Target, a tetratricopeptide repeat protein from Dinophyceae (possibly one domain of it): MLYTDYGFTLVALGRFEEAVGPLQQGLTRNAAVPHAQNALGYAFANMQMLQEAQDAFAQGLEYDPENPLIWSNLAVVWMAAGAFQQAAQGLEKALALETGP

Starting antibody Fv, numbered sequentially along the heavy (H:) and light (L:) chains: VH: DVQLQESGPSLVKPSQTLSLTCSVTGDSITNNYWSWIRKFPGNRLEYMGFVDYKGKTYYNPSLKSRISITRDTSKNQYYLDLNSVTTEDTATYYCANNNLAYWGQGTLVTVSA VL: DIVLTQSPATLSVTPGNSVSLSCRASQSVIFFLHWYQQKSHESPRLLIKYGSKLQSGIPSRFSGSGSGTDFTLSINSVETEDFGMYFCQQSLDYPYTFGGGTKLEIK

Computed backbone of the complex, before any changes:
Amino acid sequence: MLYTDYGFTLVALGRFEEAVGPLQQGLTRNAAVPHAQNALGYAFANMQMLQEAQDAFAQGLEYDPENPLIWSNLAVVWMAAGAFQQAAQGLEKALALETGP
Amino acid sequence: DVQLQESGPSLVKPSQTLSLTCSVTGDSITNNYWSWIRKFPGNRLEYMGFVDYKGKTYYNPSLKSRISITRDTSKNQYYLDLNSVTTEDTATYYCANNNLAYWGQGTLVTVSA
Amino acid sequence: DIVLTQSPATLSVTPGNSVSLSCRASQSVIFFLHWYQQKSHESPRLLIKYGSKLQSGIPSRFSGSGSGTDFTLSINSVETEDFGMYFCQQSLDYPYTFGGGTKLEIK
């Protein structure tokens, strides 16, 4: 709880490298916090650590598979990596989830 | 560590409802999605559905309206009900978490007259 | 539904040799493809997530590769404990689907 809240604050402050440790430590204690996985992925993406960002976002989807924000963040990572087909597929998924069933 | 354990009858008659319980220890069922999977004779696996951390369900369309997945958070258990069974529902039934990393040991359910 | 086709259906190998198992998806699953081992009388055991991420406690002789529609599970220097069934599974879309399996058996 406190570790993830601290990590969120660091992400909000743009202190991405500092956020990684607290977020990872909180997720080790409780992995079922999708928005913490999303924050971790966002921090990694801003640090140009695209593989780590992808992994964190994918883990967030394990606990909230219908989260359009996480899908769109994955798509951004894929665009940055030049994986445009994967990015398109991810954005299509995010759009479908936002327009509902 | 998370552990899952299936329980229920091993023999069910055609047209009856197959009812199974999954008991979860080492985690709260409100912290995850919880799934049912079955393995038919011949090694074919079928994902049946889930219940999420809010109690929302998803059911494989192949099972149509025959399936119900429910939970009891006070007992840390979730349940499978499969209505109107036939011999084609004979399978080993597993409970598992969302990412299918933790599985129960499986329970064979035979549907026979 | 996304269909996963595993090949070969059966693979006979002498311990010490290396093998590769194939999983082909009917449409791109991006990297949402996972590998399981199931030995007789046991539940499935997760080996690889997301095409290539080796799971904790799984021997390093296991590895995964591929993305999109074509995925491979490799076992370097097969050991006697590795014999059993291997399944791939996709988690891009519901319902999740599994491949038909590859049986790894002693030659």

All structures and binding effects here are computed rather than measured, and they may be mistaken.

The first step, H:p.Asn31Glu + L:p.Phe31Ile + L:p.Phe32Met, underperforms the starting design in silico. In the start, CDR-L1 rests on the target's helices, L:Phe31 against Gln54 and Ala58 and L:Phe32 against Leu61 and Trp71 (residues without a prefix are the target's). H:Asn31 only grazes Ala32 and Tyr63. The variant cannot be placed reliably on the target, so its contacts are unknown. Removing two neighbouring rings may cost too much packing. The start remains the reference, the design to edit and beat.

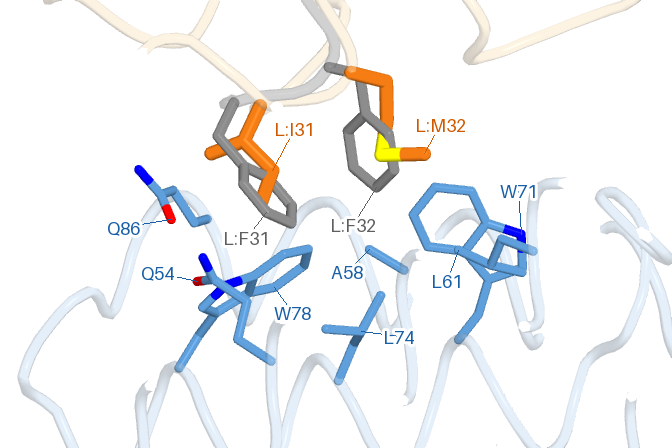
L:p.Phe31Ile + L:p.Phe32Met near Gln54, Ala58, Leu61 and Trp71, with old side chains in gray, new ones in orange and target residues in blue. Throughout, dashed lines are the polar contacts of just the one model drawn; the description keeps to bonds found in a majority of the models.

With L:p.Leu92Phe, computed binding goes up. In CDR-L3, leucine packs against Trp71 and makes a backbone hydrogen bond to Lys93. Phenylalanine keeps both and also reaches Gln89, so the larger, flat side chain probably covers this helical surface better. This variant becomes the reference.

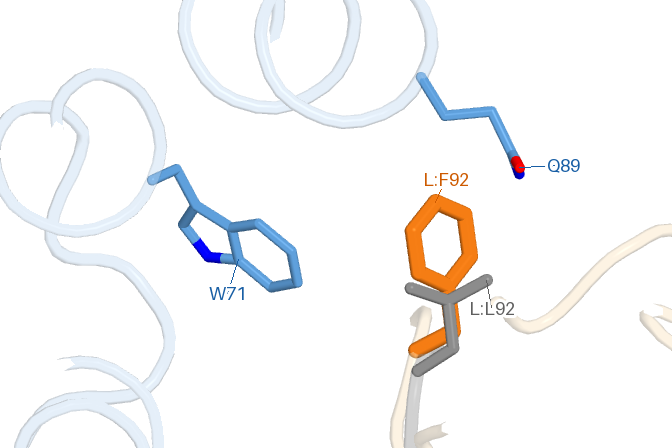
L:p.Leu92Phe beside Trp71 and Gln89.

L:p.Phe92Leu + L:p.Tyr94Thr is disfavored by the calculation. Restoring leucine gives up the Gln89 contact just gained. Nearby, L:Tyr94 lies against the loop residues Pro65 and Glu66, whereas the shorter threonine merely brushes Glu66. H:Asn99 also loses its hydrogen bond to Glu62. The reversion alone could explain the decline, so the cost of threonine is uncertain.

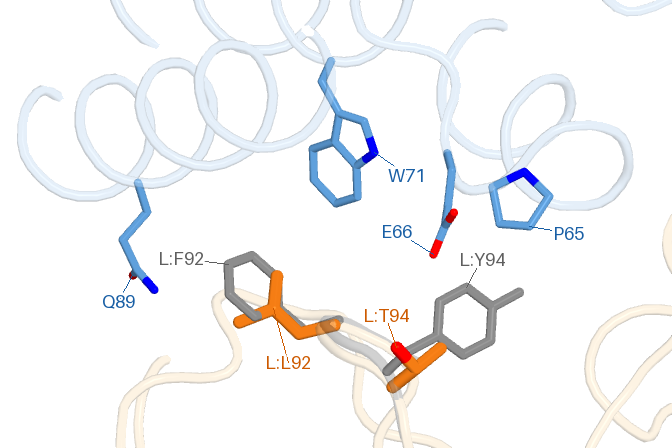
L:p.Phe92Leu + L:p.Tyr94Thr with Pro65, Glu66, Trp71 and Gln89.

L:p.Phe31Arg + L:p.Tyr50Trp is predicted to impair binding. Arginine finds no lasting partner where L:Phe31 meets Gln54. In CDR-L2, L:Tyr50 packs against Ala58 and Glu62 and hydrogen-bonds to both, at the backbone in the case of Ala58. Tryptophan keeps the packing but neither bond, which suggests that the tyrosine hydroxyl is useful. Either edit could be responsible.

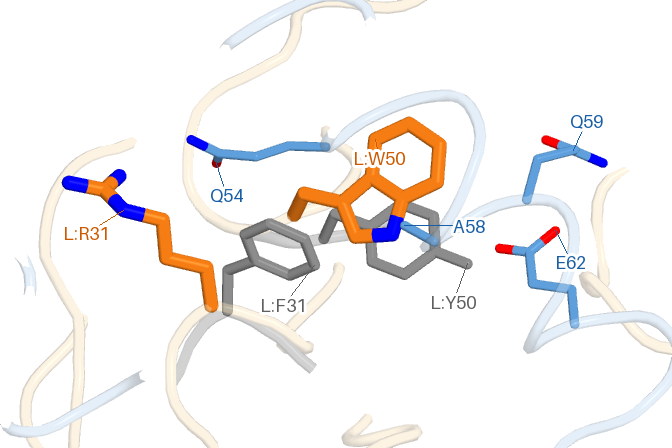
L:p.Phe31Arg + L:p.Tyr50Trp near Gln54, Ala58 and Glu62.

H:p.Tyr33Val + H:p.Tyr53Gln outperforms the reference in silico. In CDR-H1, H:Tyr33 hydrogen-bonds to Asp64 and packs against Pro65, while valine settles against Tyr63. In CDR-H2, a tyrosine that hardly reaches Asp64 becomes a glutamine bonded to the backbone of Ala32. Elsewhere, H:Phe50 gains contact with Pro65 and L:Phe32 with Trp78. Shedding two bulky rings may let the antibody seat more closely. Both edits are carried forward.

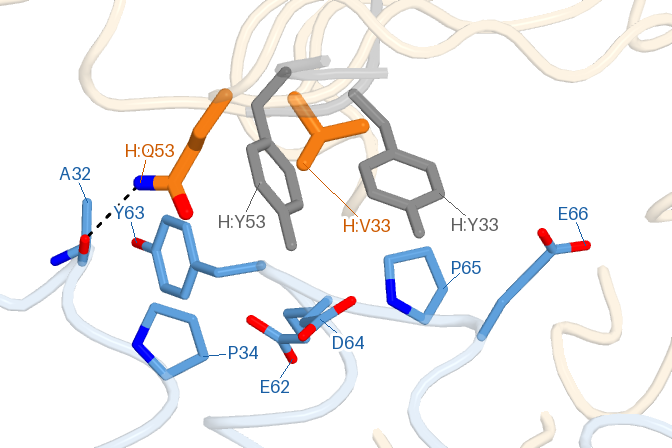
H:p.Tyr33Val + H:p.Tyr53Gln among Ala32, Tyr63, Asp64 and Pro65.

Computed binding goes down sharply with H:p.Asn32Asp + L:p.Phe32Tyr. In the reference, H:Asn32 lies against Tyr63, and L:Phe32 sits among Leu61, Trp71 and Trp78. No dependable model of the new complex emerges, leaving only chemistry as a guide. Tyrosine would push a hydroxyl into a hydrophobic patch, and aspartate would bring negative charge toward the acidic stretch of Glu62, Asp64 and Glu66.

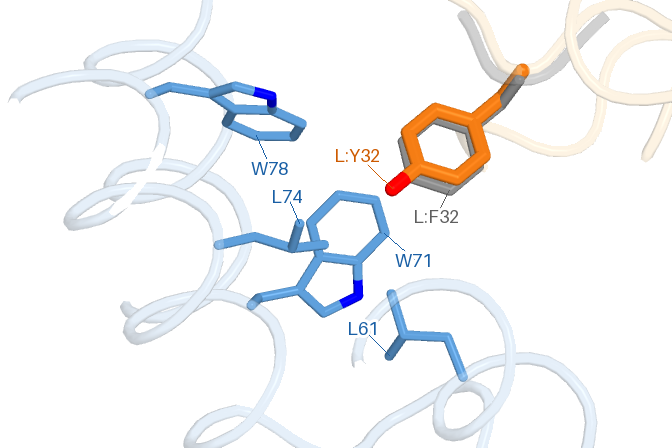
L:p.Phe32Tyr with Leu61, Trp71, Leu74 and Trp78.

L:p.Ile30Thr + L:p.Tyr96Ile leaves computed binding about level. Threonine keeps the contacts of L:Ile30 with Trp78, Gln86 and Gln89, as suits a similarly branched side chain on a partly polar surface. At L:96, a faint touch on Pro65 disappears. L:Phe32 picks up Leu74, while H:Asn98 and L:Tyr50 lose their hydrogen bonds to the target backbone. These shifts may offset each other, and neither edit is kept.

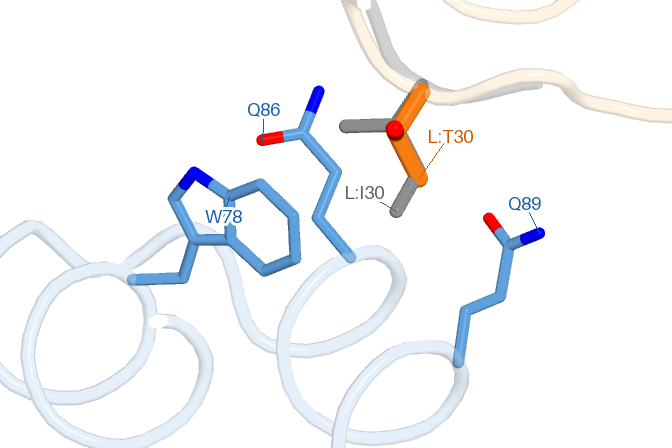
L:p.Ile30Thr against Trp78, Gln86 and Gln89.

The calculation disfavors L:p.Phe31Asn + L:p.Phe92Ile. L:Phe31 now packs against Gln54 and Trp78, and the small, polar asparagine holds neither. Isoleucine at L:92 retains Trp71 and the backbone bond to Lys93 but, like leucine, misses Gln89. H:Asn98 and L:Tyr50 again lose their bonds to the target backbone. Reduced nonpolar coverage at the edited sites is a plausible cause.

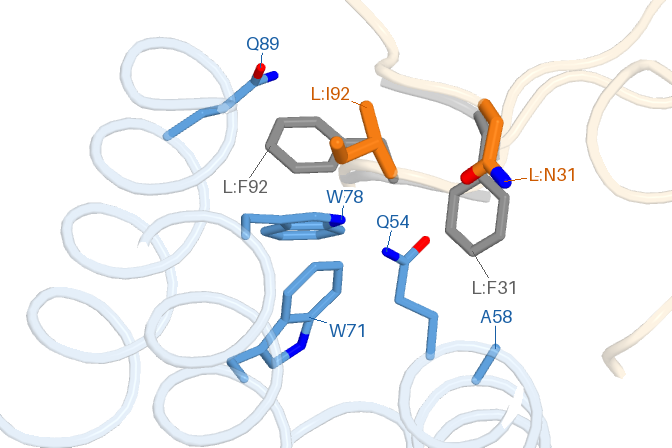
L:p.Phe31Asn + L:p.Phe92Ile near Gln54, Trp71, Trp78 and Gln89.

H:p.Lys56Tyr + H:p.Tyr58Phe + H:p.Asn98Arg underperforms in silico. H:Lys56, salt-bridged to Glu66 at the start, only skims it in the reference, and tyrosine makes no stable contact. Phenylalanine at H:58 leans on Glu66 just as tyrosine does. In CDR-H3, arginine trades the hydrogen bond from H:Asn98 to the Glu62 backbone for packing on Pro65. It forms no salt bridge, so its charge may go uncompensated.

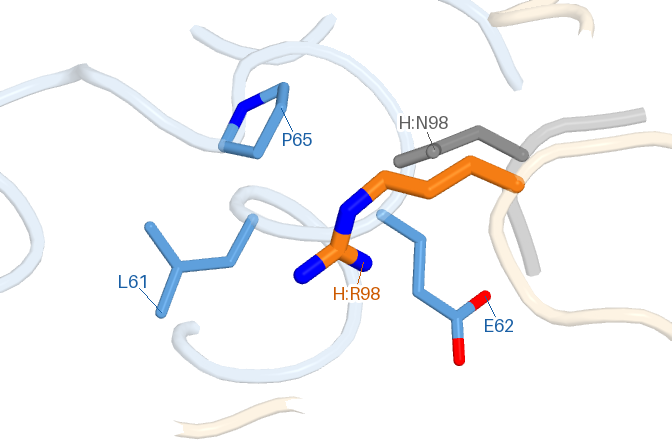
H:p.Asn98Arg near Leu61, Glu62 and Pro65.

H:p.Tyr58Arg + H:p.Asn98Leu is predicted to improve binding. Arginine keeps the tyrosine's packing against Glu66 and adds a salt bridge to it. Leucine gives up the bond to the Glu62 backbone but packs against both Glu62 and Pro65, so that bond appears replaceable by a good nonpolar fit. H:Asn31 gains contact with Ala32 as H:Asn32 eases off Tyr63. The pair enters the reference, with the credit undivided.

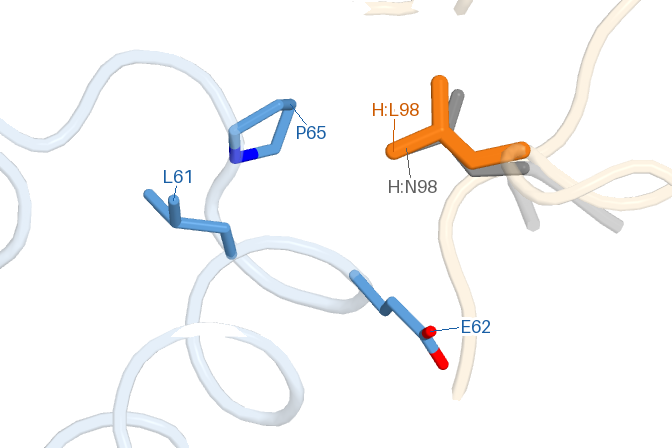
H:p.Asn98Leu near Leu61, Glu62 and Pro65.

With H:p.Arg58Val + L:p.Lys53Ile, computed binding goes down. Valine still touches Glu66 but cannot pair with its charge, and a new salt bridge from H:Lys56 to Glu66 apparently does not make up the loss. In CDR-L2, isoleucine drops the marginal contact of L:Lys53 with Asp55. Both edits remove a positive charge facing an acidic residue, which may explain the result.

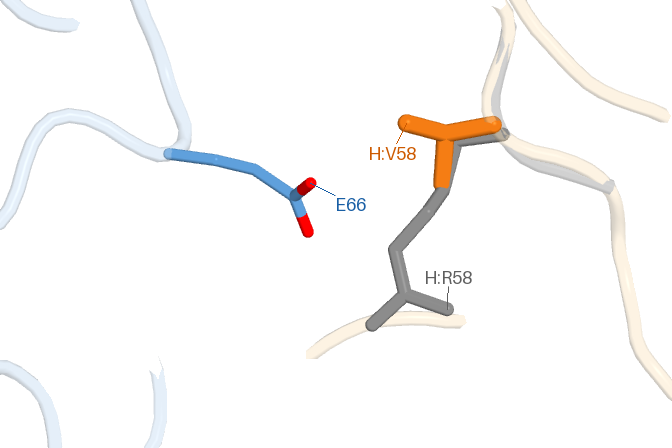
H:p.Arg58Val beside Glu66.

H:p.Asn31Trp + H:p.Phe50Val + L:p.Tyr50Asn is strongly disfavored by the calculation. Tryptophan at H:31 shifts the contact from Ala32 to Asn30. Valine at H:50 falls short of Pro65, and asparagine at L:50 scarcely reaches Ala58 and loses the hydrogen bond to Glu62. H:Leu98 also parts from Pro65, and L:Phe32 from Trp78. Shrinking two aromatic residues seems to loosen the interface on both chains.

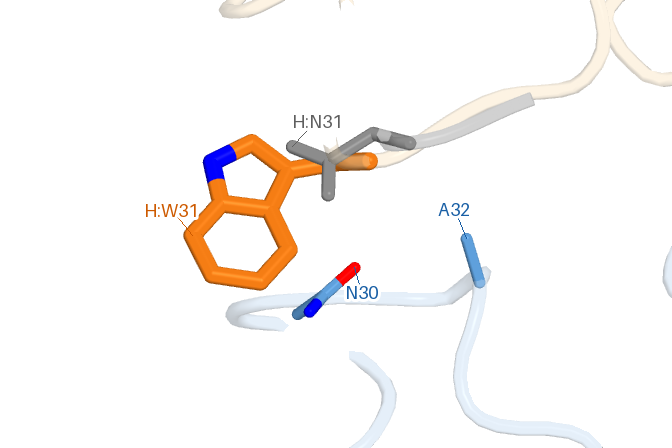
H:p.Asn31Trp near Asn30 and Ala32.

H:p.Val33Ala + L:p.Phe92Val underperforms by a wide margin in silico. Alanine no longer reaches Tyr63, and valine at L:92 loses both Trp71 and Gln89, keeping only the backbone bond to Lys93. L:Tyr50 gains packing on Glu62, but H:Leu98 loses it, and H:Asn31 leaves Ala32. Both new side chains are probably too short to fill their places.

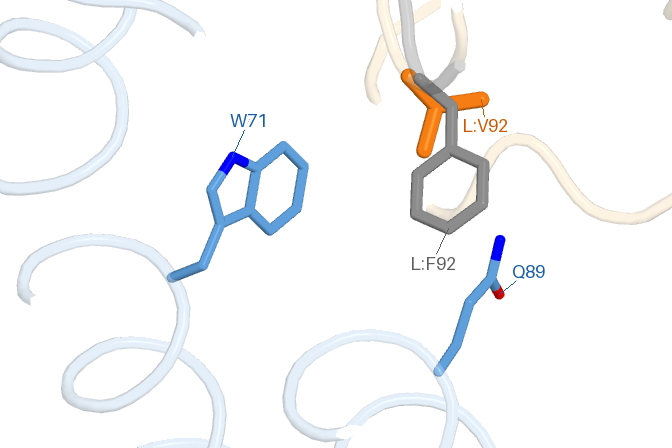
L:p.Phe92Val with Trp71 and Gln89.

H:p.Arg58Lys + L:p.Phe32Leu is predicted to impair binding severely. Lysine preserves both the packing and the salt bridge with Glu66. Leucine, however, touches only Trp71, where L:Phe32 spans Leu61, Trp71 and Trp78. The contacts point to the lost ring as the likelier cause, though neither edit is tested alone.

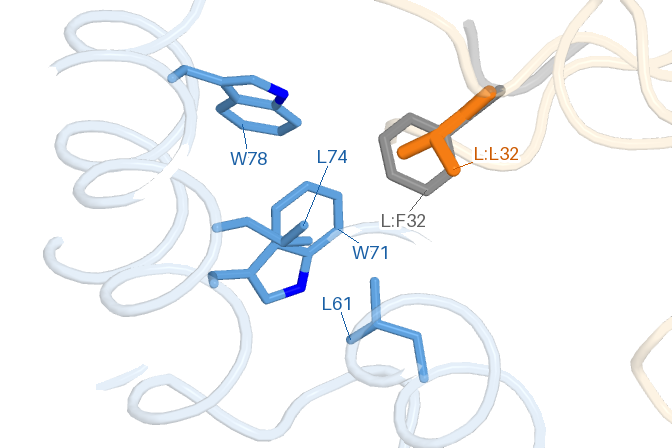
L:p.Phe32Leu with Leu61, Trp71, Leu74 and Trp78.

The calculation favors H:p.Asn32Gln + L:p.Phe31Ile + L:p.Tyr94Phe. The contacts do not explain why. H:32 only grazes Tyr63 before and after, L:94 likewise just skims Glu66 and Lys93, and isoleucine at L:31 keeps Gln54 but loses Trp78. All three edits join the reference. Because L:p.Phe31Ile also appears in the first step, its companion edits there become the likelier culprits, although the background differs.

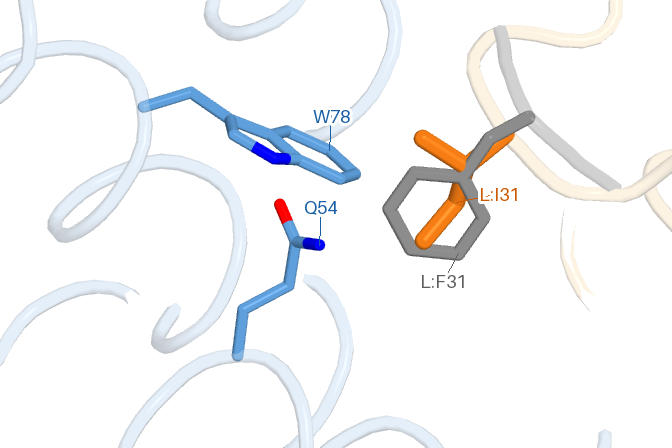
L:p.Phe31Ile near Gln54 and Trp78.

L:p.Ser28Arg makes computed binding go down. In CDR-L1, L:Ser28 hydrogen-bonds to Gln89 through both its backbone and its side chain. Arginine keeps the backbone bond but stretches away to pack against Gln85, which seems a poor exchange for the short hydroxyl bond.

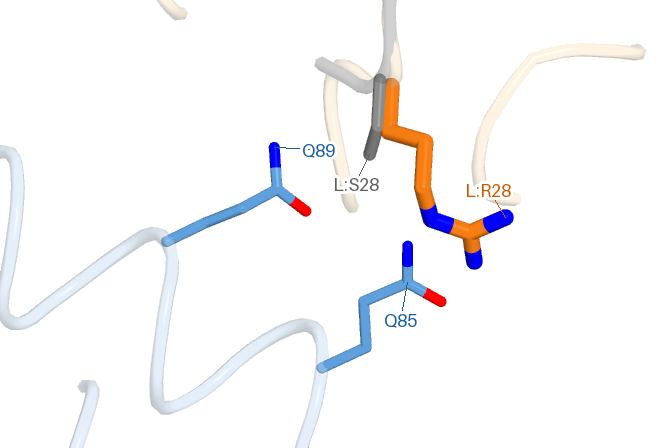
L:p.Ser28Arg with Gln85 and Gln89.

L:p.Ser28Lys is disfavored by the calculation. Lysine also keeps only the backbone bond to Gln89, and its new hydrogen bond to Gln85 does not appear to compensate. Two single edits thus suggest that a small hydroxyl suits this site better than a long, flexible cation.

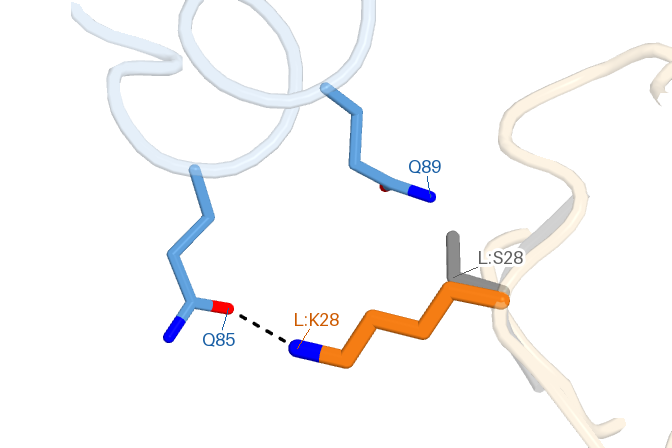
L:p.Ser28Lys with Gln85 and Gln89.

The best design overall carries H:p.Asn32Gln + H:p.Tyr33Val + H:p.Tyr53Gln + H:p.Tyr58Arg + H:p.Asn98Leu + L:p.Phe31Ile + L:p.Leu92Phe + L:p.Tyr94Phe. Its predicted binding is far better than that of the start, and its interface is modelled with confidence.

Final sequence: VH: DVQLQESGPSLVKPSQTLSLTCSVTGDSITNQVWSWIRKFPGNRLEYMGFVDQKGKTRYNPSLKSRISITRDTSKNQYYLDLNSVTTEDTATYYCANLNLAYWGQGTLVTVSA VL: DIVLTQSPATLSVTPGNSVSLSCRASQSVIIFLHWYQQKSHESPRLLIKYGSKLQSGIPSRFSGSGSGTDFTLSINSVETEDFGMYFCQQSFDFPYTFGGGTKLEIK

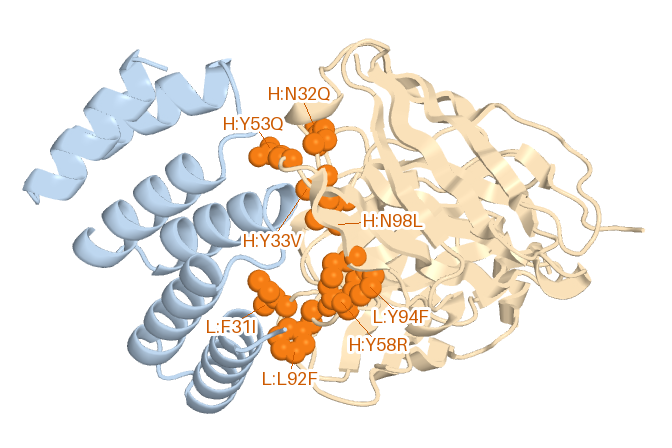
The whole final complex, with the target in pale blue, the binder in pale orange and side chains that differ from the start as orange spheres.

On the target's helices, the predictions favor phenylalanine at L:32, over Leu61, Trp71 and Trp78, and at L:92, over Trp71 and Gln89. The L:92 preference is supported by a single edit, while that at L:32 rests on combined ones. Beside them, L:30 accommodates isoleucine or threonine, and L:31 fares best with a nonpolar side chain. The favored polar partners are L:Ser28 for Gln89, and L:Tyr50 and H:Asn99 for Glu62. The final model also has untested salt bridges from L:Lys49 to Glu62 and from L:Asp93 to Lys93, along with one from L:Lys53 to Asp55.

Around the target's loops, the predictions favor close nonpolar packing, with H:Val33 on Tyr63 and both H:Phe50 and H:Leu98 on Pro65. They also favor H:Gln53 bonded to the Ala32 backbone and H:Arg58 paired with Glu66. H:Asp52 remains close to the like-charged Asp64, a possible repulsion that no step addresses.

The calculations argue against shrinking the side chains at L:32, L:50, L:92, H:50 or the valine at H:33, against polar replacements at L:31 and L:32, and against long basic residues at L:28. Positive charge appears to help only where it meets an acidic partner.